# Designing a minibinder for a DNA glycosylase

The target is a formamidopyrimidine-DNA glycosylase catalytic domain-containing protein from Streptosporangiaceae.

Target sequence: MPEGHLVHRYADEQHEALAGRVVRATSPQGRFDAGPYDGRVVEGVEALGKHLLYWVEDAPPIHVHLGMQGLFLRYDDPAAGPRKGTRLRPATGDAAFDLIAPARCEPMDERAMAALRAATGPDPLRRDGDRGEAVRRLLATRVPVGATYACPADQHLQAI

Starting binder: SILDEAIDLYEEVIEVKEENPEAAIELIEIFFERFGEEAEKNEPVLQAYEKLSDIYEYLQDYLN

Modelled complex:
């Protein structure tokens, strides 16, 4: 099962459930600062290669890279869960998604966001050819992803 | 729940695999034995199983 297909499936599923909706955002394990996202509208969820982006109103996008070990658990009843070990949980009244053991879960920095906006033009949430070009440009630049991923020994072993 | 038990063991593997890959291999083998049937009918357990299969292969190559 190719990792890229899994990431796209997660993005499609979560976009359908979350886009246009106010979310409760938490980090039960406490290793992500969900506070700036709690109570905000998720504008979209999209896959960029093996990377997942949450576009959130008035907040930096959330960048997720699952790596070899990351996965999501979906709850159709948000009263179920969360797990204590969940890194990030966006939830509505109809669904919650628990992110388990990602290699990366962090706000996208301003330089990476500016590069992505420049690559995509005025419609960064489109899911057509403009989006495909944004993915190619983001993956071609090392700064949005590579700048925070500058510890090659540990990260490379985890990413395999 | 059975899902919670499976994910508890999954997280334990992830926690120990860097410092004790031999223990991680043993825990993965326990996961396969205990949750292999559940994986056939529980998609999150199947995804965990598949990721552990990849980690298992990696760890065995690393140790050999």
């Amino acid at each position: 099962m190719p990792e890229g297909h899994l990431v796209h499936r997660y993005a499609d599923e979560q976009h359908e459930a979350l886009a246009g909706r106010v979310v409760r955002a938490t980090s039960p394990q406490g290793r992500f600062d969900a506070g700036p996202y709690d109570g905000r509208v998720v504008e979209g969820v999209e896959a960029l290669g093996k990377h997942l982006l949450y576009w959130v109103e008035d907040a930096p996008p959330i960048h997720v890279h699952l790596g070899m070990q990351g996965l999501f658990l979906r709850y159709d009843d948000p009263a179920a869960g969360p797990r204590k070990g969940t890194r990030l949980r966006p939830a509505t009244g109809d669904a919650a998604f628990d992110l388990i053991a990602p290699a990366r879960c962090e706000p996208m920095d301003e330089r990476a966001m500016a590069a992505l906006r420049a690559a995509t033009g005025p419609d960064p949430l489109r899911r057509d050819g403009d989006r495909g070009e944004a993915v190619r440009r983001l993956l071609a630049t090392r700064v949005p992803v590579g700048a925070t991923y500058a510890c090659p020994a540990d990260q490379h072993l985890q990413a395999i | 729940s059975i899902l919670d038990e499976a994910i508890d063991l999954y997280e334990e593997v992830i926690e120990v695999k860097e410092e004790n890959p031999e223990a991680a291999i043993e825990l993965i083998e326990i996961f396969f034995e205990r949750f292999g049937e559940e994986a056939e009918k529980n998609e999150p357990v199947l995804q965990a199983y598949e990721k552990l299969s990849d980690i298992y292969e990696y760890l065995q190559d690393y140790l050999n």

All structures here are modeled, and all effects on binding are estimates that no experiment has tested.

## Around the target's Gln69 loop

Does the binder mutant Ile14→Val/Ala23→Arg/Glu43→Gln/Pro44→Ser gain or lose affinity?

Prediction: It gains affinity and becomes the current lead. Val14 rests against target Gln69 as isoleucine does, and Arg23 makes no lasting contact. Gln43 gives up a salt bridge to target Arg9, while Ser44 grazes the target's Phe72–Arg74 strand. These contacts neither explain the gain nor single out one substitution.

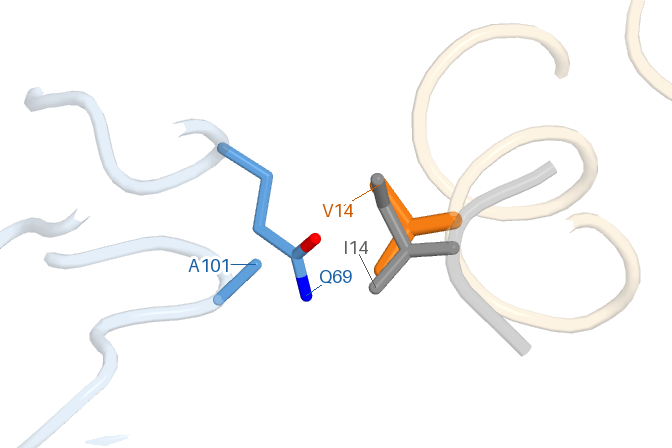
Ile14→Val beside target Gln69 and Ala101, with the old side chain gray, the new one orange and target residues blue. These views use one predicted model apiece and draw its polar contacts as dashes; the discussion ignores those that don't recur across predictions.

Does Tyr10→Lys leave the binder with less affinity than the current lead?

Prediction: Yes, far less. Binder Tyr10, on helix 1, hydrogen-bonds to the backbone of target Gln69 and lies against target Leu71. The mutant cannot be placed reliably, perhaps because a flexible, charged chain cannot replace both ring and hydroxyl.

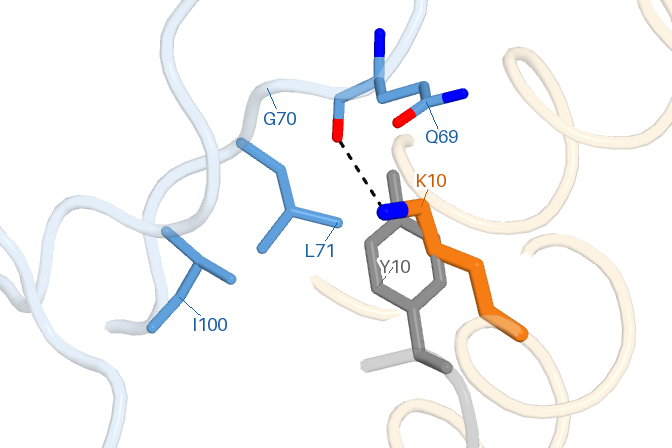
Binder Tyr10→Lys with target Gln69, Gly70 and Leu71.

Should we worry that Lys51→Tyr might wreck binding?

Prediction: Yes, binding is expected to worsen sharply. Lys51, on helix 3, hydrogen-bonds to the target backbone at Gly67, Met68 and Gly70. Tyrosine spreads across this loop but keeps only the Gly70 bond, and binder Gln47 and Ile55 lose contacts. The loop's carbonyls probably suit an ammonium group better than a bulky ring.

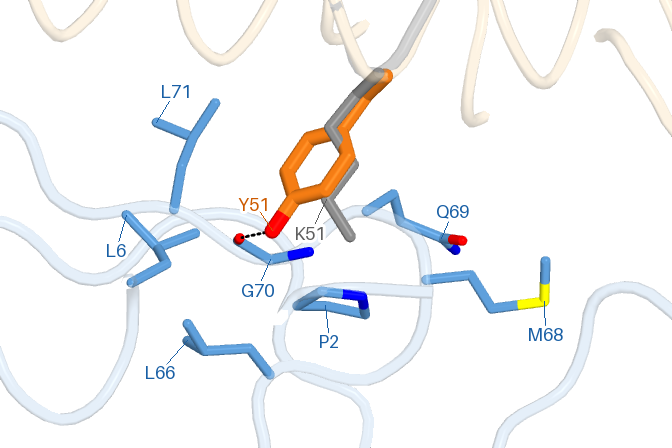
Lys51→Tyr near target Met68, Gln69 and Gly70, with the old binder overlaid on the new pose.

## Target Arg83 and the surrounding face

Does affinity rise or fall with Asp8→Glu?

Prediction: It falls steeply. Asp8, on helix 1, forms a salt bridge with target Arg83, which glutamate only brushes here. Since the charge is unchanged, side-chain length appears to matter.

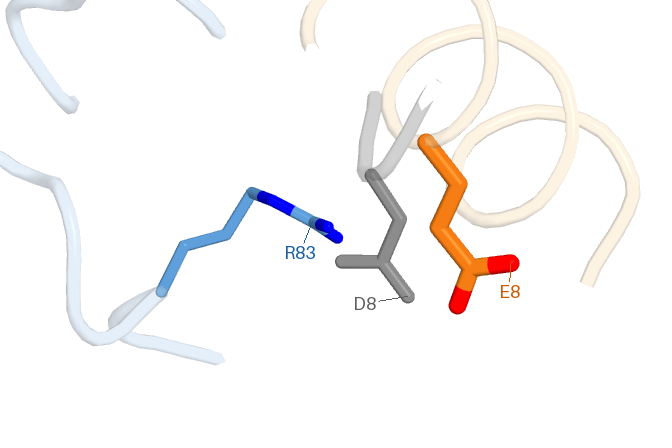
Asp8→Glu beside target Arg83.

Does Val14→Ile/Ile55→Tyr retain less affinity than the current lead?

Prediction: Yes, much less. Position 14 still meets target Gln69, but Tyr55 loses isoleucine's contacts with target Met68 and Gln69, and binder Tyr58 also leaves Met68. New contacts elsewhere do not compensate. Disturbed helix 3 packing is a plausible cause, though neither substitution is tested alone.

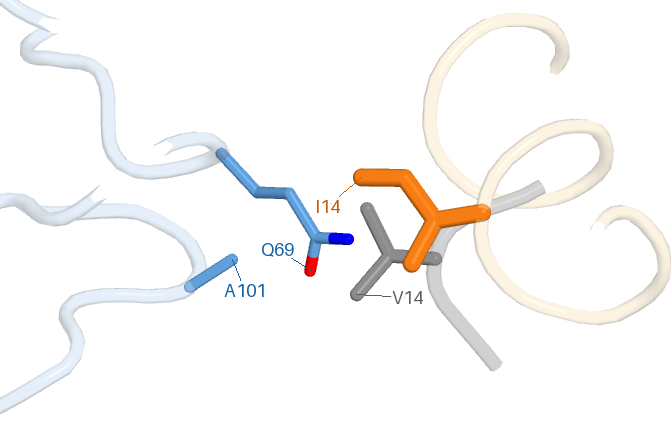
Val14→Ile near target Gln69 and Ala101.

Is Ile7→Glu/Lys17→Leu/Gln43→Tyr/Lys51→Thr a threat to binding?

Prediction: Yes, modeled binding is far weaker, and no dependable arrangement emerges. Lys17 and Gln43 have little contact to lose, whereas Ile7 nestles against target Leu73 and Arg83, and Lys51 reaches the loop backbone. Charging position 7 and shortening position 51 are therefore the likelier causes.

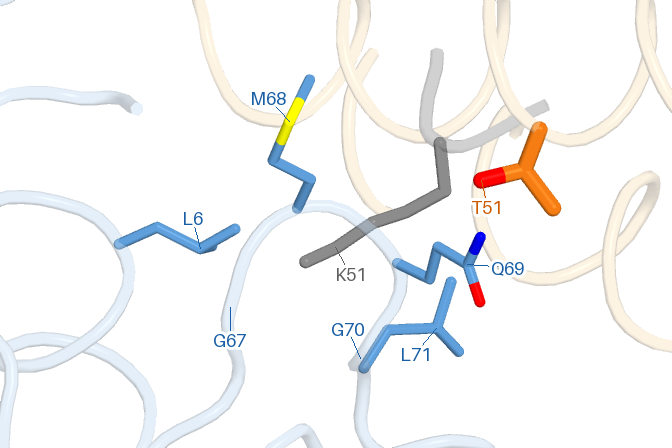
Lys51→Thr with target Gly67, Met68 and Gly70.

Does the Asp8→Leu mutant gain or lose affinity?

Prediction: It loses a great deal. Uncharged leucine cannot keep the salt bridge to target Arg83, and binder Glu11 slips off target Ile100. Together with the glutamate result, this suggests that position 8 needs a short acid.

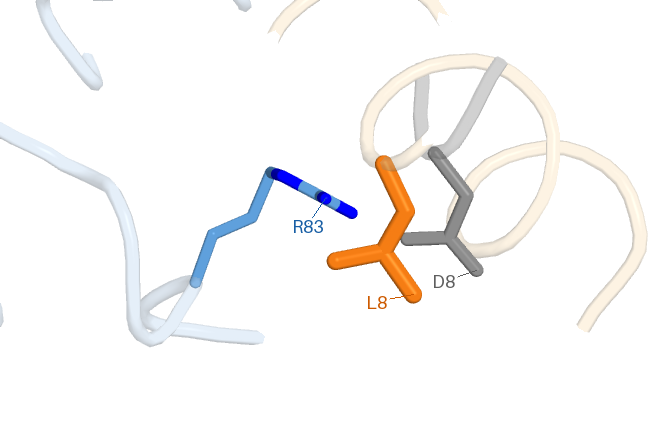
Asp8→Leu beside target Arg83.

Does Tyr10→Phe/Glu11→Arg/Ala48→Ser/Lys51→Arg hold the target less tightly than the current lead?

Prediction: Yes, far less tightly, and its placement is uncertain. Phe10 lacks the hydroxyl for bonding to target Gln69, and Arg11 puts a positive charge where glutamate pairs with target Arg83. Arg51 enlarges the group facing the loop, while Ser48 replaces a marginal contact with target Leu71. Their separate effects are unknown.

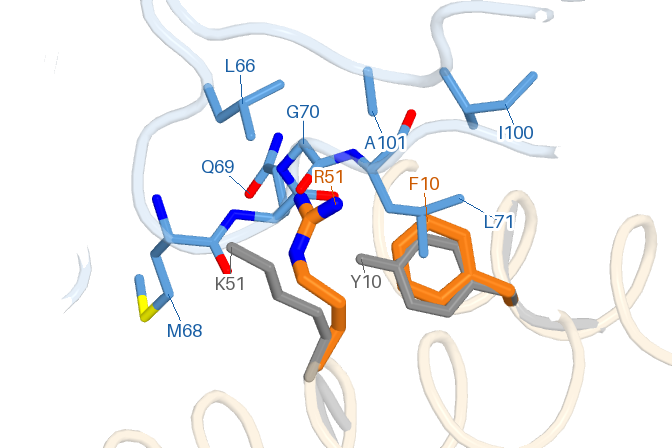
Binder Lys51→Arg and Tyr10→Phe, overlaid on the earlier pose, near target Met68, Gln69 and Leu71.

Should we be concerned about Ile7→Tyr/Asp8→Trp/Lys17→Asn/Gln47→Leu?

Prediction: Yes, binding should suffer badly. No convincing complex is found. Trp8 removes an acid paired with target Arg83, and Leu47 cannot reproduce glutamine's hydrogen bond to target Tyr10. Large rings at positions 7 and 8 may also crowd the site.

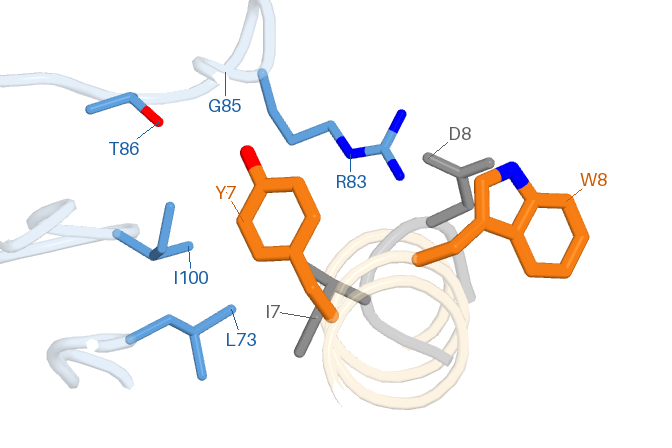
Ile7→Tyr and Asp8→Trp with target Leu73, Arg83 and Ile100.

Does Glu11→Val raise or lower affinity?

Prediction: It lowers affinity greatly. Glu11 pairs with target Arg83 and leans on target Ile100. Valine loses the pairing and only skims Ile100, while binder Asp4 loses its backbone hydrogen bond to Arg83. The missing charge probably matters most.

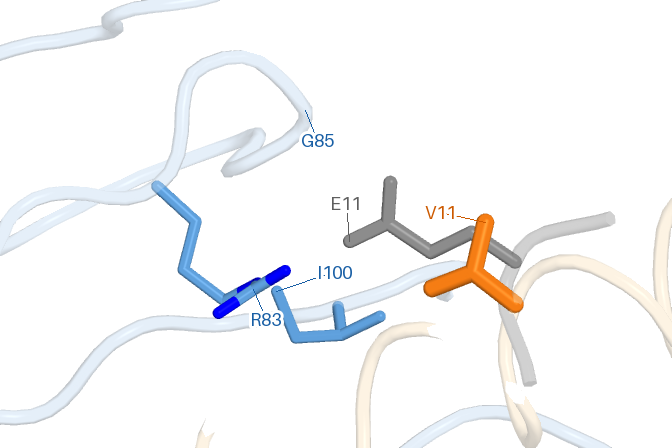
Glu11→Val near target Arg83, Gly85 and Ile100.

## The target's Leu71–Tyr75 strand and adjoining loops

Does Leu3→Phe/Glu50→His retain less affinity than the current lead?

Prediction: No, it holds more and becomes the current lead. Leu3 scarcely reaches target Tyr75, whereas Phe3 settles against both Leu73 and Tyr75. Position 50 has no stable contact before or after, and binder Gln47 loses its hold on target Tyr10. Better coverage of the hydrophobic strand may explain the gain, although Phe3 is not tested alone.

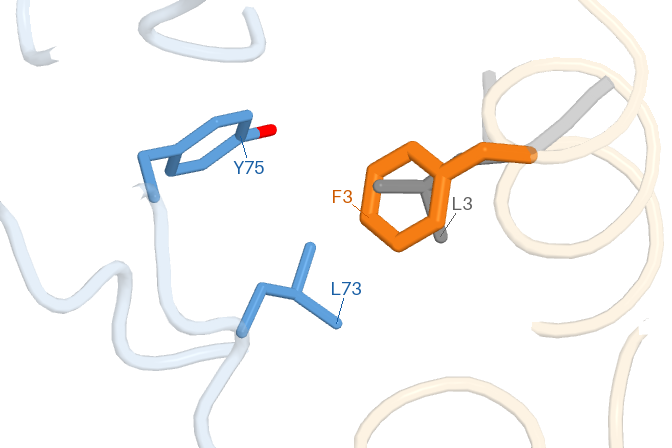
Leu3→Phe beside target Leu73 and Tyr75.

Might Asp4→Ile/Glu11→Gln/Lys51→Leu/Tyr58→Lys spoil binding?

Prediction: Yes, a severe loss is expected, with no trustworthy binding geometry. The substitutions remove acids paired with target Arg83, the amine bonded to target Gly67 and Gly70, and the ring against target Met68. Any of these could contribute.

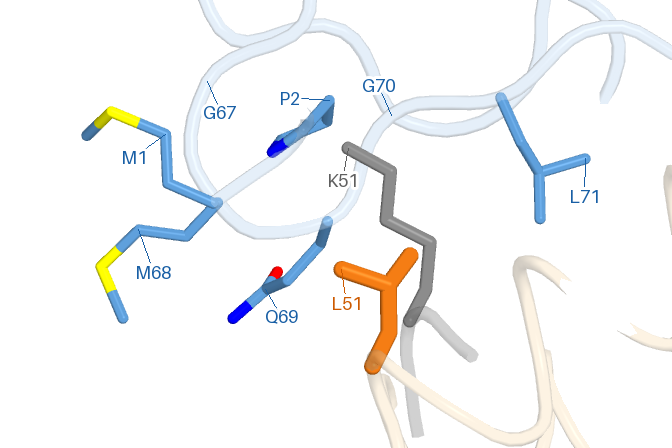
Lys51→Leu with target Pro2, Gly67 and Gly70.

Does Ile7→Phe/Val14→Ile/Gln47→Asn/Lys51→Leu gain or lose affinity?

Prediction: It loses heavily. Phe7 adds contact with target Leu71, Ile14 stays on target Gln69, and Asn47 hydrogen-bonds to target Tyr10. Leu51, however, trades hydrogen bonds to the loop backbone for nonpolar contact, and binder Ile55 and Tyr58 lose loop contacts too. Those losses may outweigh the additions.

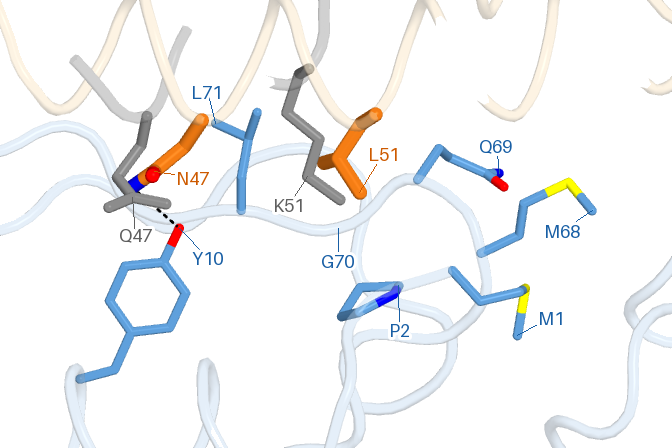
Lys51→Leu and Gln47→Asn near target Pro2, Tyr10, Gln69 and Leu71.

Is Ile7→Leu/Asp8→Glu/Glu11→Leu/Val14→Ile a weaker binder than the current lead?

Prediction: Yes, much weaker. Leu7 and Ile14 preserve their positions' contacts, and this time Glu8 does form a salt bridge with target Arg83. Leu11 cannot, making it the main suspect given the Glu11→Val result. Binder Ser44 also loses a hydrogen bond to the backbone of target Arg74.

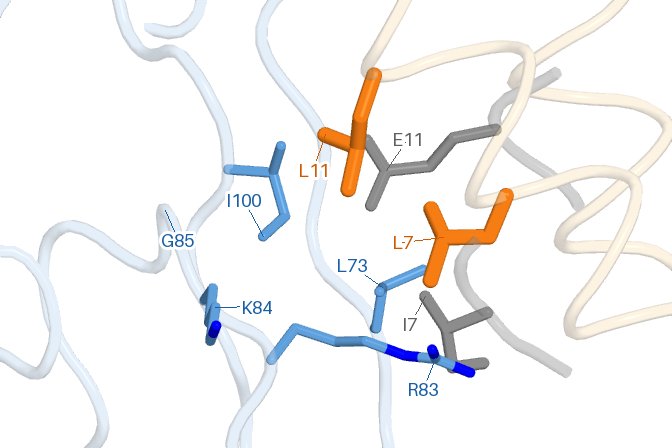
Ile7→Leu and Glu11→Leu with target Leu73, Arg83 and Ile100.

## The flanks at target Arg9 and Arg83

Should we fear for binding with Gln43→Glu/Ser44→Glu/Gln47→Glu/Lys51→Ser?

Prediction: Yes, computed binding drops sharply. Glu43 and Glu47 form salt bridges with target Arg9, Glu47 bonds to target Tyr10, and Glu44 keeps serine's strand contacts. Yet Ser51 bonds to target Met68 instead of Gly67 and Gly70, and binder Phe3 leaves target Tyr75. Losing lysine may again dominate, though the clustered acids could also repel one another.

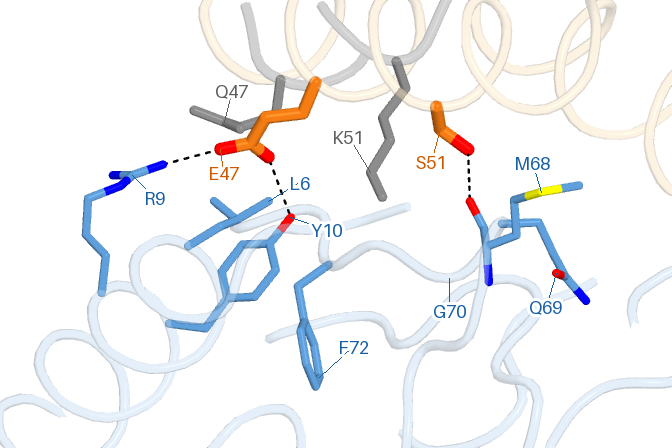
Lys51→Ser and Gln47→Glu near target Arg9, Tyr10 and Met68.

Does affinity go up or down with Asp4→Trp?

Prediction: It goes down by a wide margin. Tryptophan lies against target Tyr75 and Arg83 but forfeits aspartate's salt bridge to Arg83. Extra surface seems a poor exchange for charge pairing here.

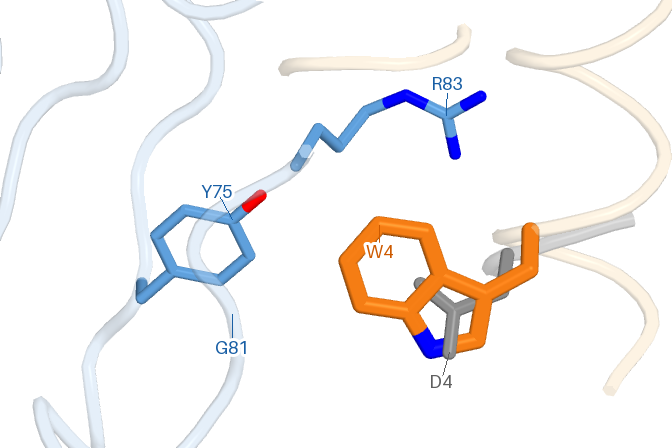
Asp4→Trp with target Tyr75, Gly81 and Arg83.

Does Gln47→Asp retain less affinity than the current lead?

Prediction: No, it holds more and becomes the current lead. Gln47 only grazes the target helix, whereas Asp47 forms a salt bridge with target Arg9 and both hydrogen-bonds to and rests against target Tyr10. A carboxylate serving both partners probably explains the gain, which comes even though binder Glu11 loses contact with target Ile100.

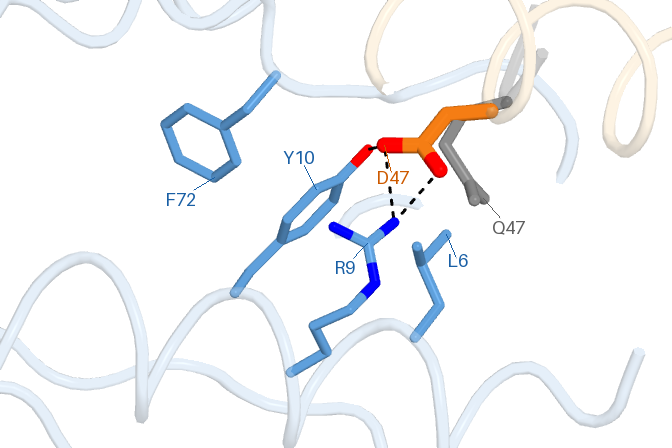
Gln47→Asp beside target Leu6, Arg9 and Tyr10.

## The whole interface

The Gln47→Asp mutant is the best design overall and is predicted to bind far better than the starting binder. In all, it carries Leu3→Phe/Ile14→Val/Ala23→Arg/Glu43→Gln/Pro44→Ser/Gln47→Asp/Glu50→His.

Final binder: SIFDEAIDLYEEVVEVKEENPERAIELIEIFFERFGEEAEKNQSVLDAYHKLSDIYEYLQDYLN

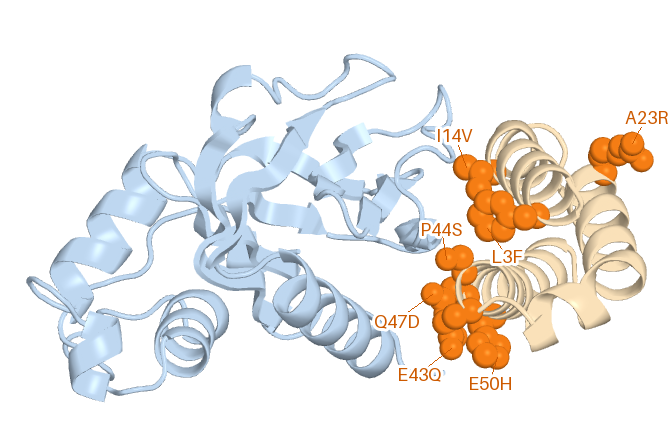
The final complex, with the target pale blue, the binder pale orange and side chains that differ from the start as orange spheres.

On binder helix 1, the predictions favor the acids Asp4, Asp8 and Glu11 around target Arg83. They also favor hydrophobic Phe3 and Ile7 against the target strand, and a tyrosine at position 10 linking target Leu71 with the Gln69 backbone.

On helix 3, they favor a short acid at position 47 for target Arg9 and Tyr10, and lysine at 51 for the Gly67–Gly70 backbone. Small, polar Ser44 bonds to the target strand, while Ile55 and Tyr58 cover target Met68.

The predictions argue against removing any of the acids around target Arg83, lengthening binder Asp8, or replacing binder Tyr10 or Lys51. Larger side chains that add contact at the expense of these polar interactions are expected to weaken binding.